A binder that lies across an exposed β-sheet has to satisfy greasy and polar side chains sitting almost on top of one another. The site on large ribosomal subunit protein uL18 from Lactobacillus delbrueckii subsp. bulgaricus posed just this problem, with aromatic rings and aliphatic groups scattered among hydroxyls, amides and charges of both signs. Every structure and binding outcome here was computed, and none was measured.

The target sequence: MISKPDKNKLRLKRHRRVRGKISGTAERPRLSVFRSNTNIYAQLIDDVAGVTLASASTLDKSVSKDATKVEQAQAVGKAIAEAGKAKGITEVVFDRGGYIYHGRVKALADAARENGLEF

The starting design, a 65-residue minibinder: SPEETVEKLREALEEGDYTDEQLLELAKGFDGFDTERQRRNFVYMVKFAVENNEEEKLLQFFKDQ

Folding the sequences together gives this model.
Amino acid sequence: MISKPDKNKLRLKRHRRVRGKISGTAERPRLSVFRSNTNIYAQLIDDVAGVTLASASTLDKSVSKDATKVEQAQAVGKAIAEAGKAKGITEVVFDRGGYIYHGRVKALADAARENGLEF
Amino acid sequence: SPEETVEKLREALEEGDYTDEQLLELAKGFDGFDTERQRRNFVYMVKFAVENNEEEKLLQFFKDQ
Repeated sequence: MISKPDKNKLRLKRHRRVRGKISGTAERPRLSVFRSNTNIYAQLIDDVAGVTLASASTLDKSVSKDATKVEQAQAVGKAIAEAGKAKGITEVVFDRGGYIYHGRVKALADAARENGLEF
Repeated sequence: SPEETVEKLREALEEGDYTDEQLLELAKGFDGFDTERQRRNFVYMVKFAVENNEEEKLLQFFKDQ
């Protein structure tokens, strides 16, 4: 039996989200990841100002299209860390949103840490 | 389509008369996001691309969706 959208489930999700909601600032931006089937995009977001301070993706010229998806994610993680550091950013809050910490998302995050972002 | 949505957002940002709420409404044209937070992140991506003249790169990113 497939239940319709559950008002109690939405209410409980809202309460949990408020308690654990991640928010970025200029001093400690939110490292947000968007993943598609073939690409991955990272942003450093200042949620107070409503802007992106830095970004990197698999379409950057520095990311080889011939590399594996995991290797491409590692390159994006390095690139976002370097872009952040160029703007004086070292501390971030990693937004693990709806993605499992595995595969390309993990590879990106590990590379970002290895290249100087703290989270 | 993501391409049409990015173009609408680019045009709105170039005009400069749109509020963040209006940009989020335009972002609903791309149905690949389940939450307002995901749509807000997408609007930030487009804003950044427009400010840095990287719109074509962003469009290519979404062509594979």

In the starting model, the binder's third helix laid R37, N41, Y44, M45 and F48 across the target's strands. Its fourth helix, using residues from K57 to D64, reached target F34 and Y41 and the neighbouring loops. A script chose the edits and applied each set to the best design so far, which I call the working design.

The first design combined Y44→D, Q60→N and D64→A, and was predicted to be very unfavorable for binding. Binder Y44 had rested against target I45 and G50, binder Q60 had touched target L59, and binder D64 had hydrogen-bonded to target T38 and N39. No reliable pose emerged for the variant. A carboxylate is probably a poor neighbour for an isoleucine, but any of the three edits could have contributed.

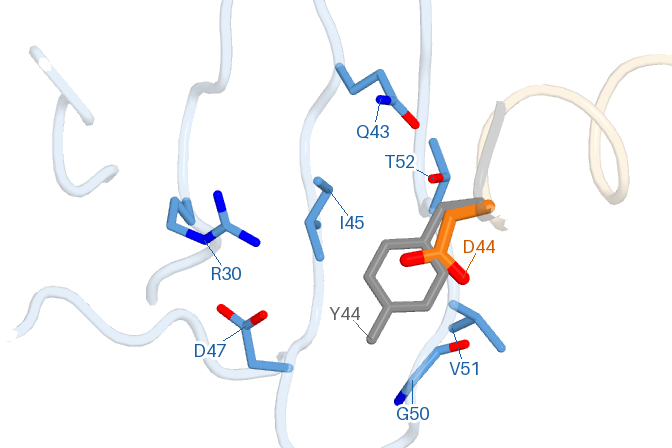
Y44→D laid onto the earlier pose near target I45 and G50, with the old side chain gray, the new one orange and target residues blue. Throughout, dashed lines are the polar contacts of just the one model drawn; the text goes by what most predictions agree on, which may be fewer bonds.

With F61→Y and F62→N in the fourth helix, modelled target engagement was comparable to that of the working design. Binder F61 had nestled among target F34, N39, I40, Y41, S57 and L59, and the tyrosine kept only F34 and Y41. Binder position 62 let go of target F34, while binder D64 gained a hydrogen bond to target Y41. Keeping a ring against the two target aromatics may have been enough. Neither edit was carried forward.

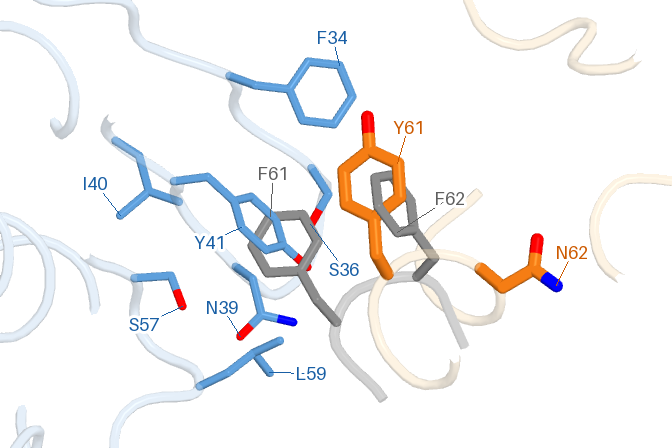
F61→Y and F62→N, with target F34, N39, Y41 and L59.

Introducing F33→L, M45→G and F61→S gave much looser predicted binding. Binder F33, in a loop, had leaned on target F34, binder M45 had covered target Y41 and Q43, and binder F61 had touched both target rings. The variant could not be placed with confidence, plausibly because so much nonpolar surface had been stripped from one patch.

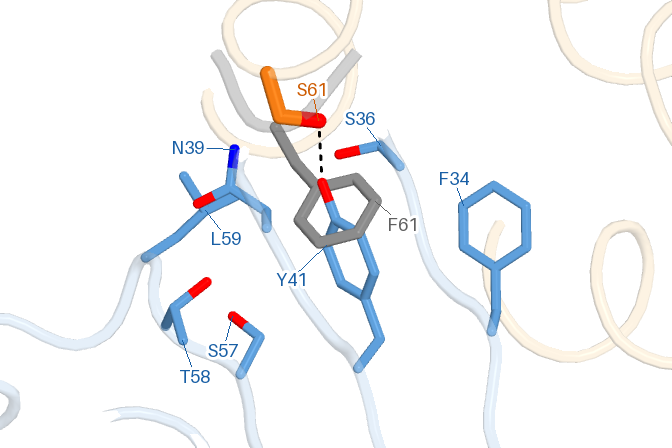
F61→S, with target F34, Y41, S57 and L59.

Computed binding strength for the design with L26→I, N41→S and F48→H seemed higher than for the working design. Binder S41 preserved the asparagine's hydrogen bonds to target R30, S32 and Q43, and also touched target F34. Binder F48 had lain over target T52, A54 and S55, whereas histidine stayed against T52 and hydrogen-bonded to S55. Position 26, in the binder's second helix, had no lasting contact either way. A compact hydroxyl and a polar ring may suit these serine-bearing strands, though their effects were not separated. All three edits entered the working design.

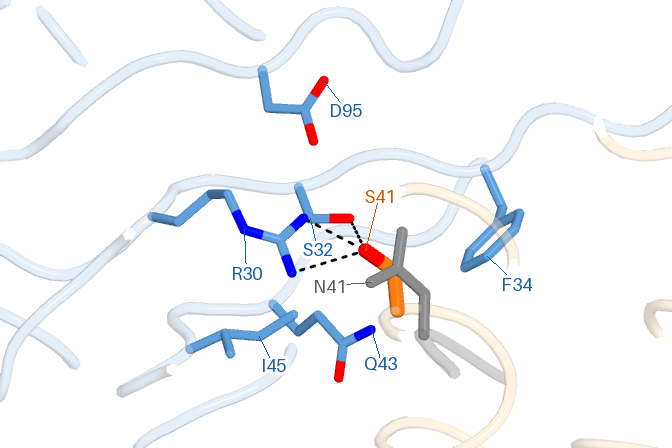
N41→S, with target R30, S32, F34 and Q43.

For D34→W, Q38→Y and F61→H, predicted affinity went sharply down. Binder D34 had made no steady contact, but binder Q38 had hydrogen-bonded to the backbone of target V33 and touched target F34 and G97. With no trustworthy new pose, the cause was uncertain. The larger side chains may have crowded the interface, or histidine may have been too polar for the niche that binder F61 had filled.

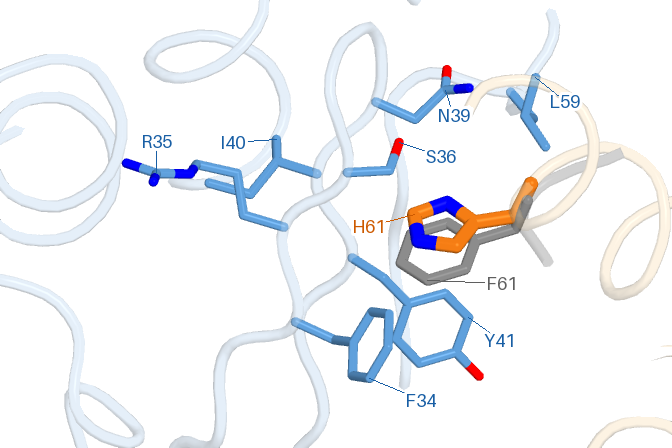
F61→H, with target F34, N39, I40, Y41 and L59.

With D34→E and E55→K included, the binder was expected to outbind the working design. Neither position, one in a loop and one in the fourth helix, held a steady target contact before or after. Elsewhere, binder D64 gained a backbone hydrogen bond to target T38, while a few contacts lapsed, including that of binder Q38 with target G97. The contacts did not really explain the gain. Both edits joined the working design.

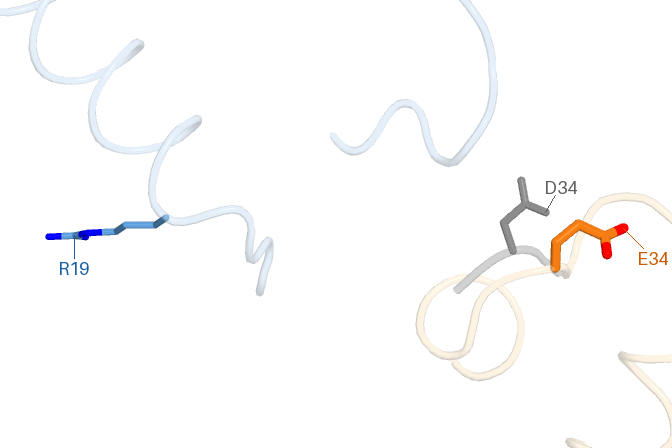
D34→E, with target R19.

The pairing of T5→S and K57→Q was strongly unfavorable for modelled binding. Position 5, in the binder's first helix, stayed off the target. Binder K57 had done two jobs, lying against target L59 and forming a salt bridge with target D60. Lysine suits such a spot because it carries a charge at the end of a hydrocarbon stem. Neutral glutamine only grazed L59, making that edit the likelier cause.

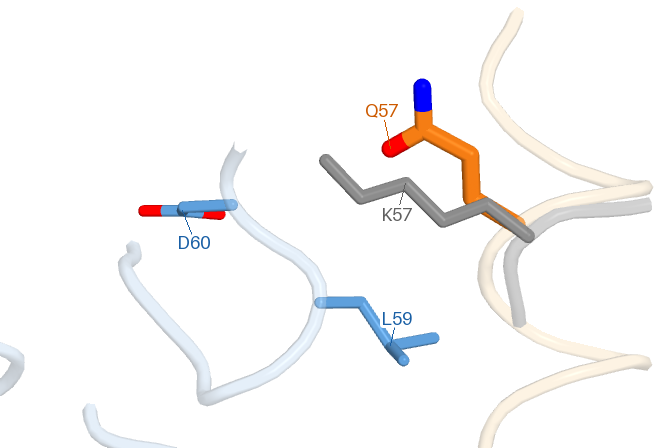
K57→Q, with target L59 and D60.

The effect of R37→W, H48→Y and K57→D was a large reduction in predicted target engagement. Binder W37 lay against target S23, R30 and D47, but lacked the arginine's salt bridge to target D95. Binder Y48 covered target T52, A54 and S55 without the histidine's hydrogen bonds. Binder D57 hardly reached target L59 and offered target D60 a like charge. The added ring contacts apparently could not pay for the lost polar ones.

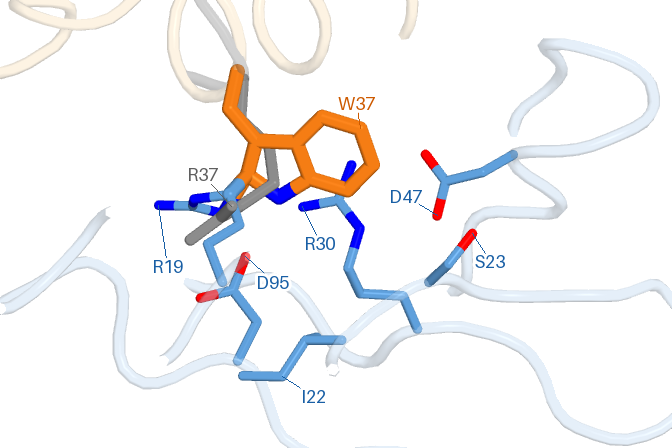
R37→W, with the old binder laid onto the new pose near target S23, R30, D47 and D95.

When N53→G and K57→Q were introduced, the model showed looser binding. Binder loop position 53 had no steady contact with either residue in place. Glutamine at 57 again gave up the salt bridge to target D60 and merely brushed target L59. The drop was smaller than when T5→S accompanied it, for reasons the contacts did not reveal.

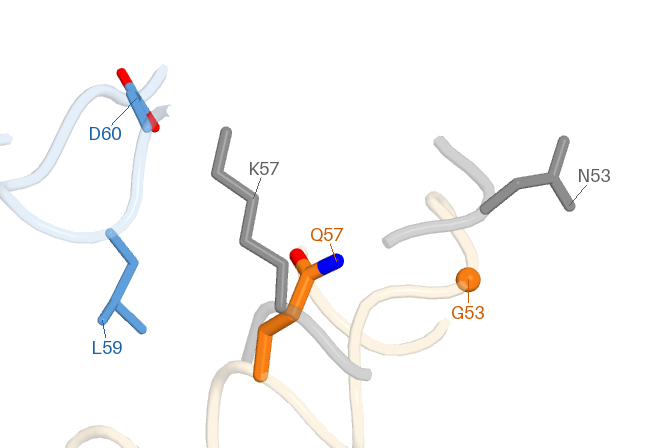
K57→Q and N53→G, with target L59 and D60.

For the design carrying R37→M and M45→L, predicted binding strength seemed far lower than for the working design. Binder M37 still touched target I22 and R30 but had no charge to offer target D95. Binder L45 left target Y41 for F34 and Q43, and the whole pose shifted. Arginine had sat close to the positive charge of target R30, yet removing that repulsion brought no net benefit here, perhaps because the salt bridge was worth more.

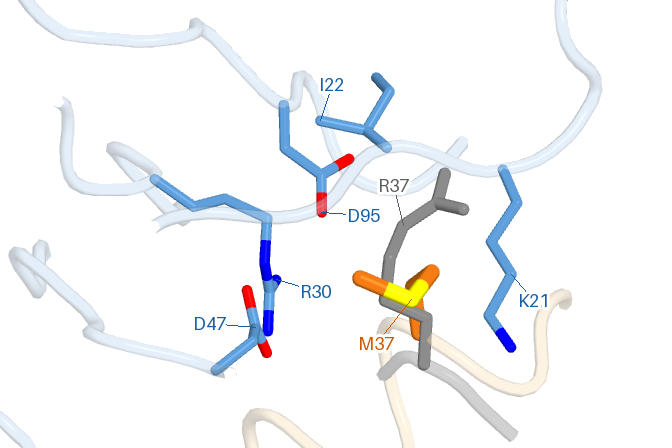
R37→M, with target I22, R30 and D95.

D31→E together with K57→Q sent computed affinity steeply down. Binder D31, in a loop, had only skimmed target F34, and glutamate held no steady contact. Binder Q57 once more lost the pairing with target D60 and most of the contact with L59. The same loss alongside different companion edits strengthened the case for lysine.

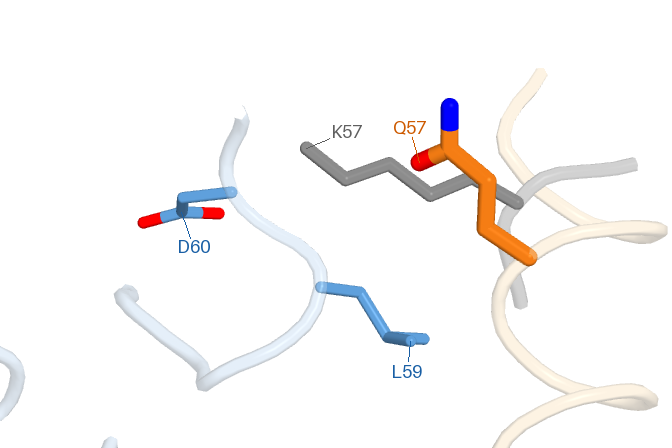
K57→Q beside the target loop residues L59 and D60.

A binder that included H48→Q, K57→H and F61→M was predicted to underperform the working design by a wide margin. The old residues had supplied hydrogen bonds to target T52 and S55, the salt bridge to target D60, and a ring against target F34 and Y41. The model found no convincing placement for the variant, so the damage could not be divided among the three.

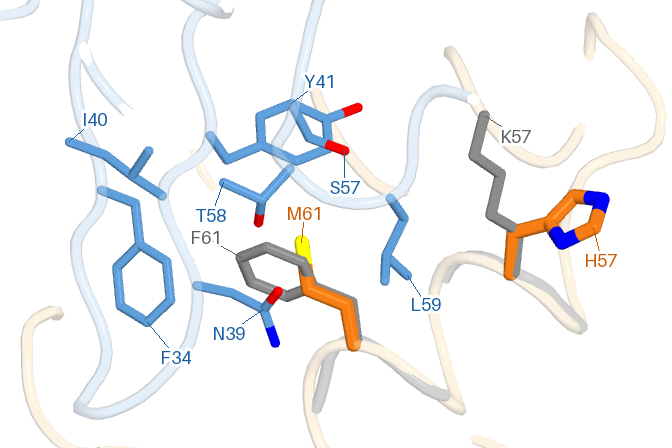
F61→M and K57→H laid onto the earlier pose, with target F34, Y41 and L59.

The combination of I26→L, Y44→F and K57→F was highly unfavorable for predicted binding. Binder position 26 remained out of contact, and binder F44 kept the tyrosine's place on target I45 and G50. Binder F57 lay against target Y41 and L59 but could not pair with D60. Binder H48 also lost its hydrogen bond to target S55, and binder F61 slipped off target N39 and I40. A hydrophobic group at 57 seemed to do only part of lysine's job.

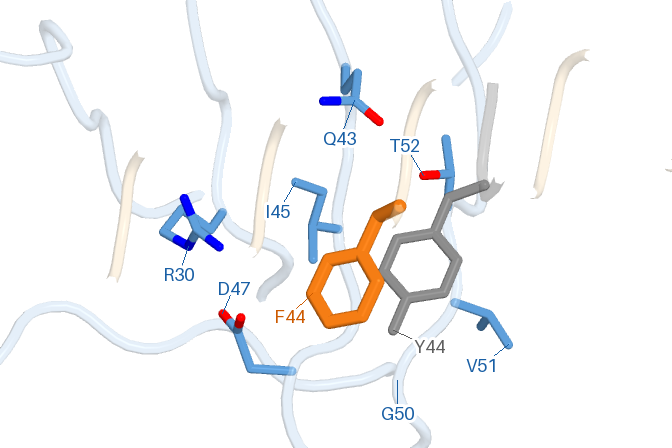
Y44→F, with target I45, G50 and T52.

Under Q38→H, H48→Q and F61→R, modelled target engagement was greatly reduced. Binder Q38 had made only glancing contact with target G97 and G98, so the histidine's hydrogen bonds and the phenylalanine's packing were the more obvious things at stake. Arginine would have brought a charge in among target F34, I40, Y41 and L59, although without a dependable pose that explanation remained a guess.

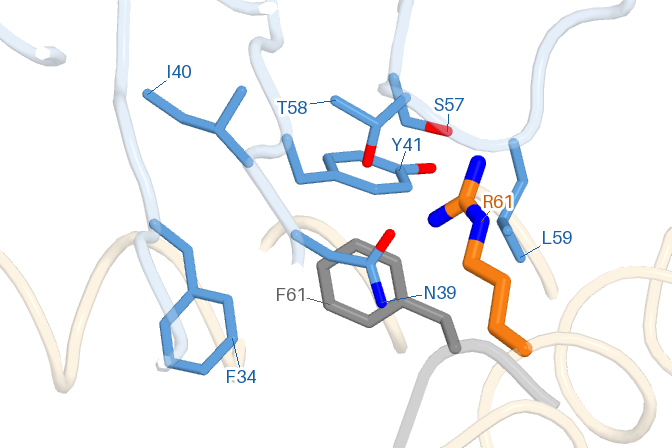
F61→R laid onto the earlier pose, with target F34, I40, Y41 and L59.

Introducing D31→Q, M45→G and K57→W loosened predicted binding. Binder position 31 still just brushed target F34. Binder G45 kept the backbone hydrogen bond to target Q43 but had no side chain to cover target Y41. Binder W57 spread over target Y41, S57 and L59 and hydrogen-bonded to S57, in place of the salt bridge to D60. Those new contacts may have softened the losses without cancelling them.

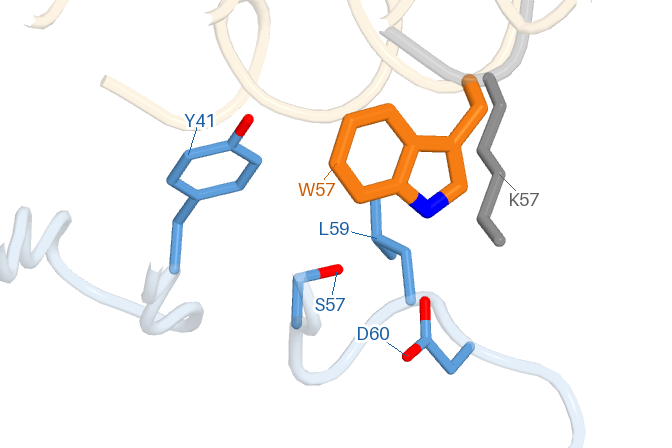
K57→W, with target Y41, S57, L59 and D60.

With R37→M, M45→V and F61→M, computed binding strength appeared far below that of the working design. Binder M37 touched target R30 but lost I22 and the salt bridge to D95. Binder V45 contacted target F34, Y41 and Q43, and binder M61 kept the phenylalanine's neighbours except target I40. Much of the packing survived, which suggested that charge and ring shape mattered beyond simply touching the same residues.

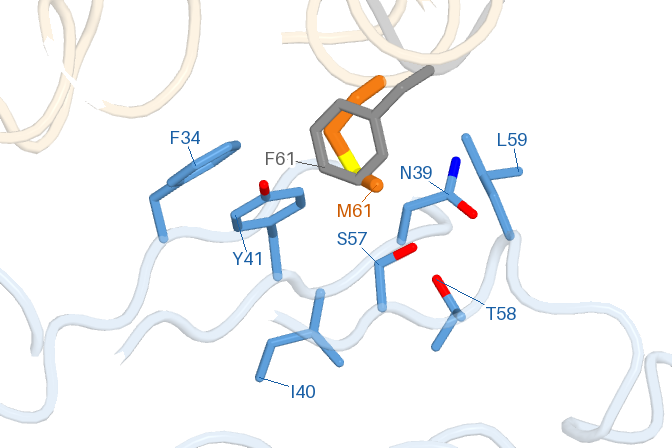
F61→M, with target F34, N39, I40, Y41 and L59.

For K47→M with K57→Q, predicted affinity was heavily down. Binder K47, in the third helix, had made no steady contact, and methionine only grazed target G50. The pose shifted, and binder Q57 again lacked the salt bridge to target D60, the common thread in every design with that edit.

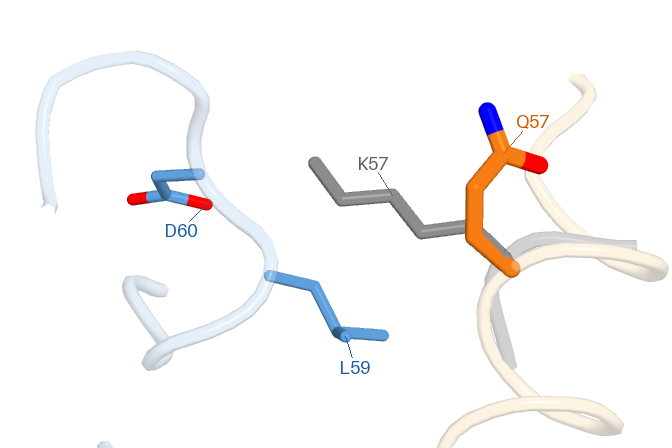
K57→Q, shown near target L59 and D60.

Carrying G32→K and M45→F, the binder was expected to fall far short of the working design. Binder G32 had lightly touched target F34 and Y99, and lysine held neither contact. Binder F45 met target F34 and Y41 but lost the backbone hydrogen bond to Q43. The pose shifted, and binder R37 came away from target I22 and R30. Extra bulk at either edited position may have pushed the binder out of register.

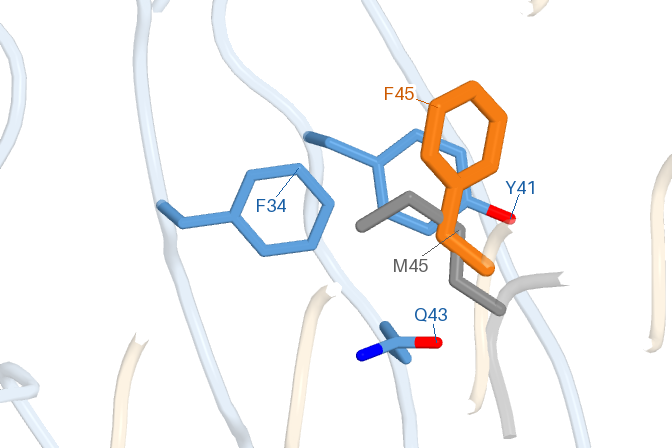
M45→F, with target F34, Y41 and Q43.

The edits K57→E and F62→L were very unfavorable for computed binding. The first reversed the charge that had paired with target D60, and the second removed a ring from target F34. The variant had no credible pose. Since binder F62 had been replaced earlier in a design that held level, the charge reversal was the stronger suspect.

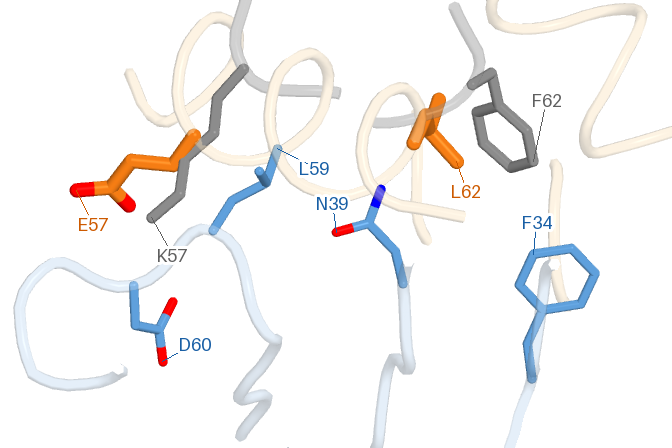
K57→E and F62→L laid onto the earlier pose, with target F34, L59 and D60.

The best design overall was the sixth, which carried L26→I, N41→S and F48→H along with D34→E and E55→K. It was predicted to bind far better than the start, and its interface was modelled with confidence.

Its sequence: SPEETVEKLREALEEGDYTDEQLLEIAKGFDGFETERQRRSFVYMVKHAVENNEKEKLLQFFKDQ

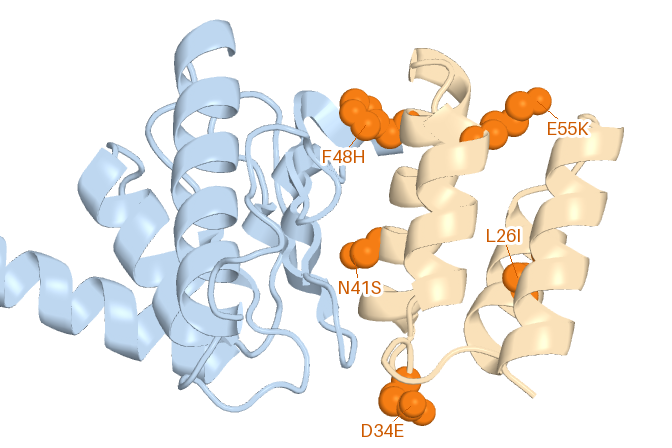
The whole final complex, with the target pale blue, the binder pale orange and the side chains that differ from the start as orange spheres.

Against this target, the predictions favor a nonpolar centre flanked by two positive charges: binder R37 paired with target D95, and binder K57 lying along target L59 to reach D60. Every design that replaced either fared worse, though always with other edits present. In the centre, they favor a six-membered aromatic ring at binder position 61 against target F34 and Y41, with phenylalanine retained and tyrosine apparently tolerated. Around it sit a flexible methionine at binder 45, covering target Y41, and a ring at binder 44, over target I45 and G50. Binder F33 and F62 also cover target F34, though F62 looked more dispensable.

Where the strands turn polar, the predictions favor hydrogen-bonding partners: serine at binder 41 for target R30 and S32, and histidine at binder 48 for target T52 and S55, which arrived together and cannot be credited separately. They argue against neutral or acidic residues at binder 57, uncharged ones at 37, and small, charged or flexible replacements for the ring at 61. They also discourage trading a salt bridge for extra hydrophobic contact, an exchange that never came out ahead in these models.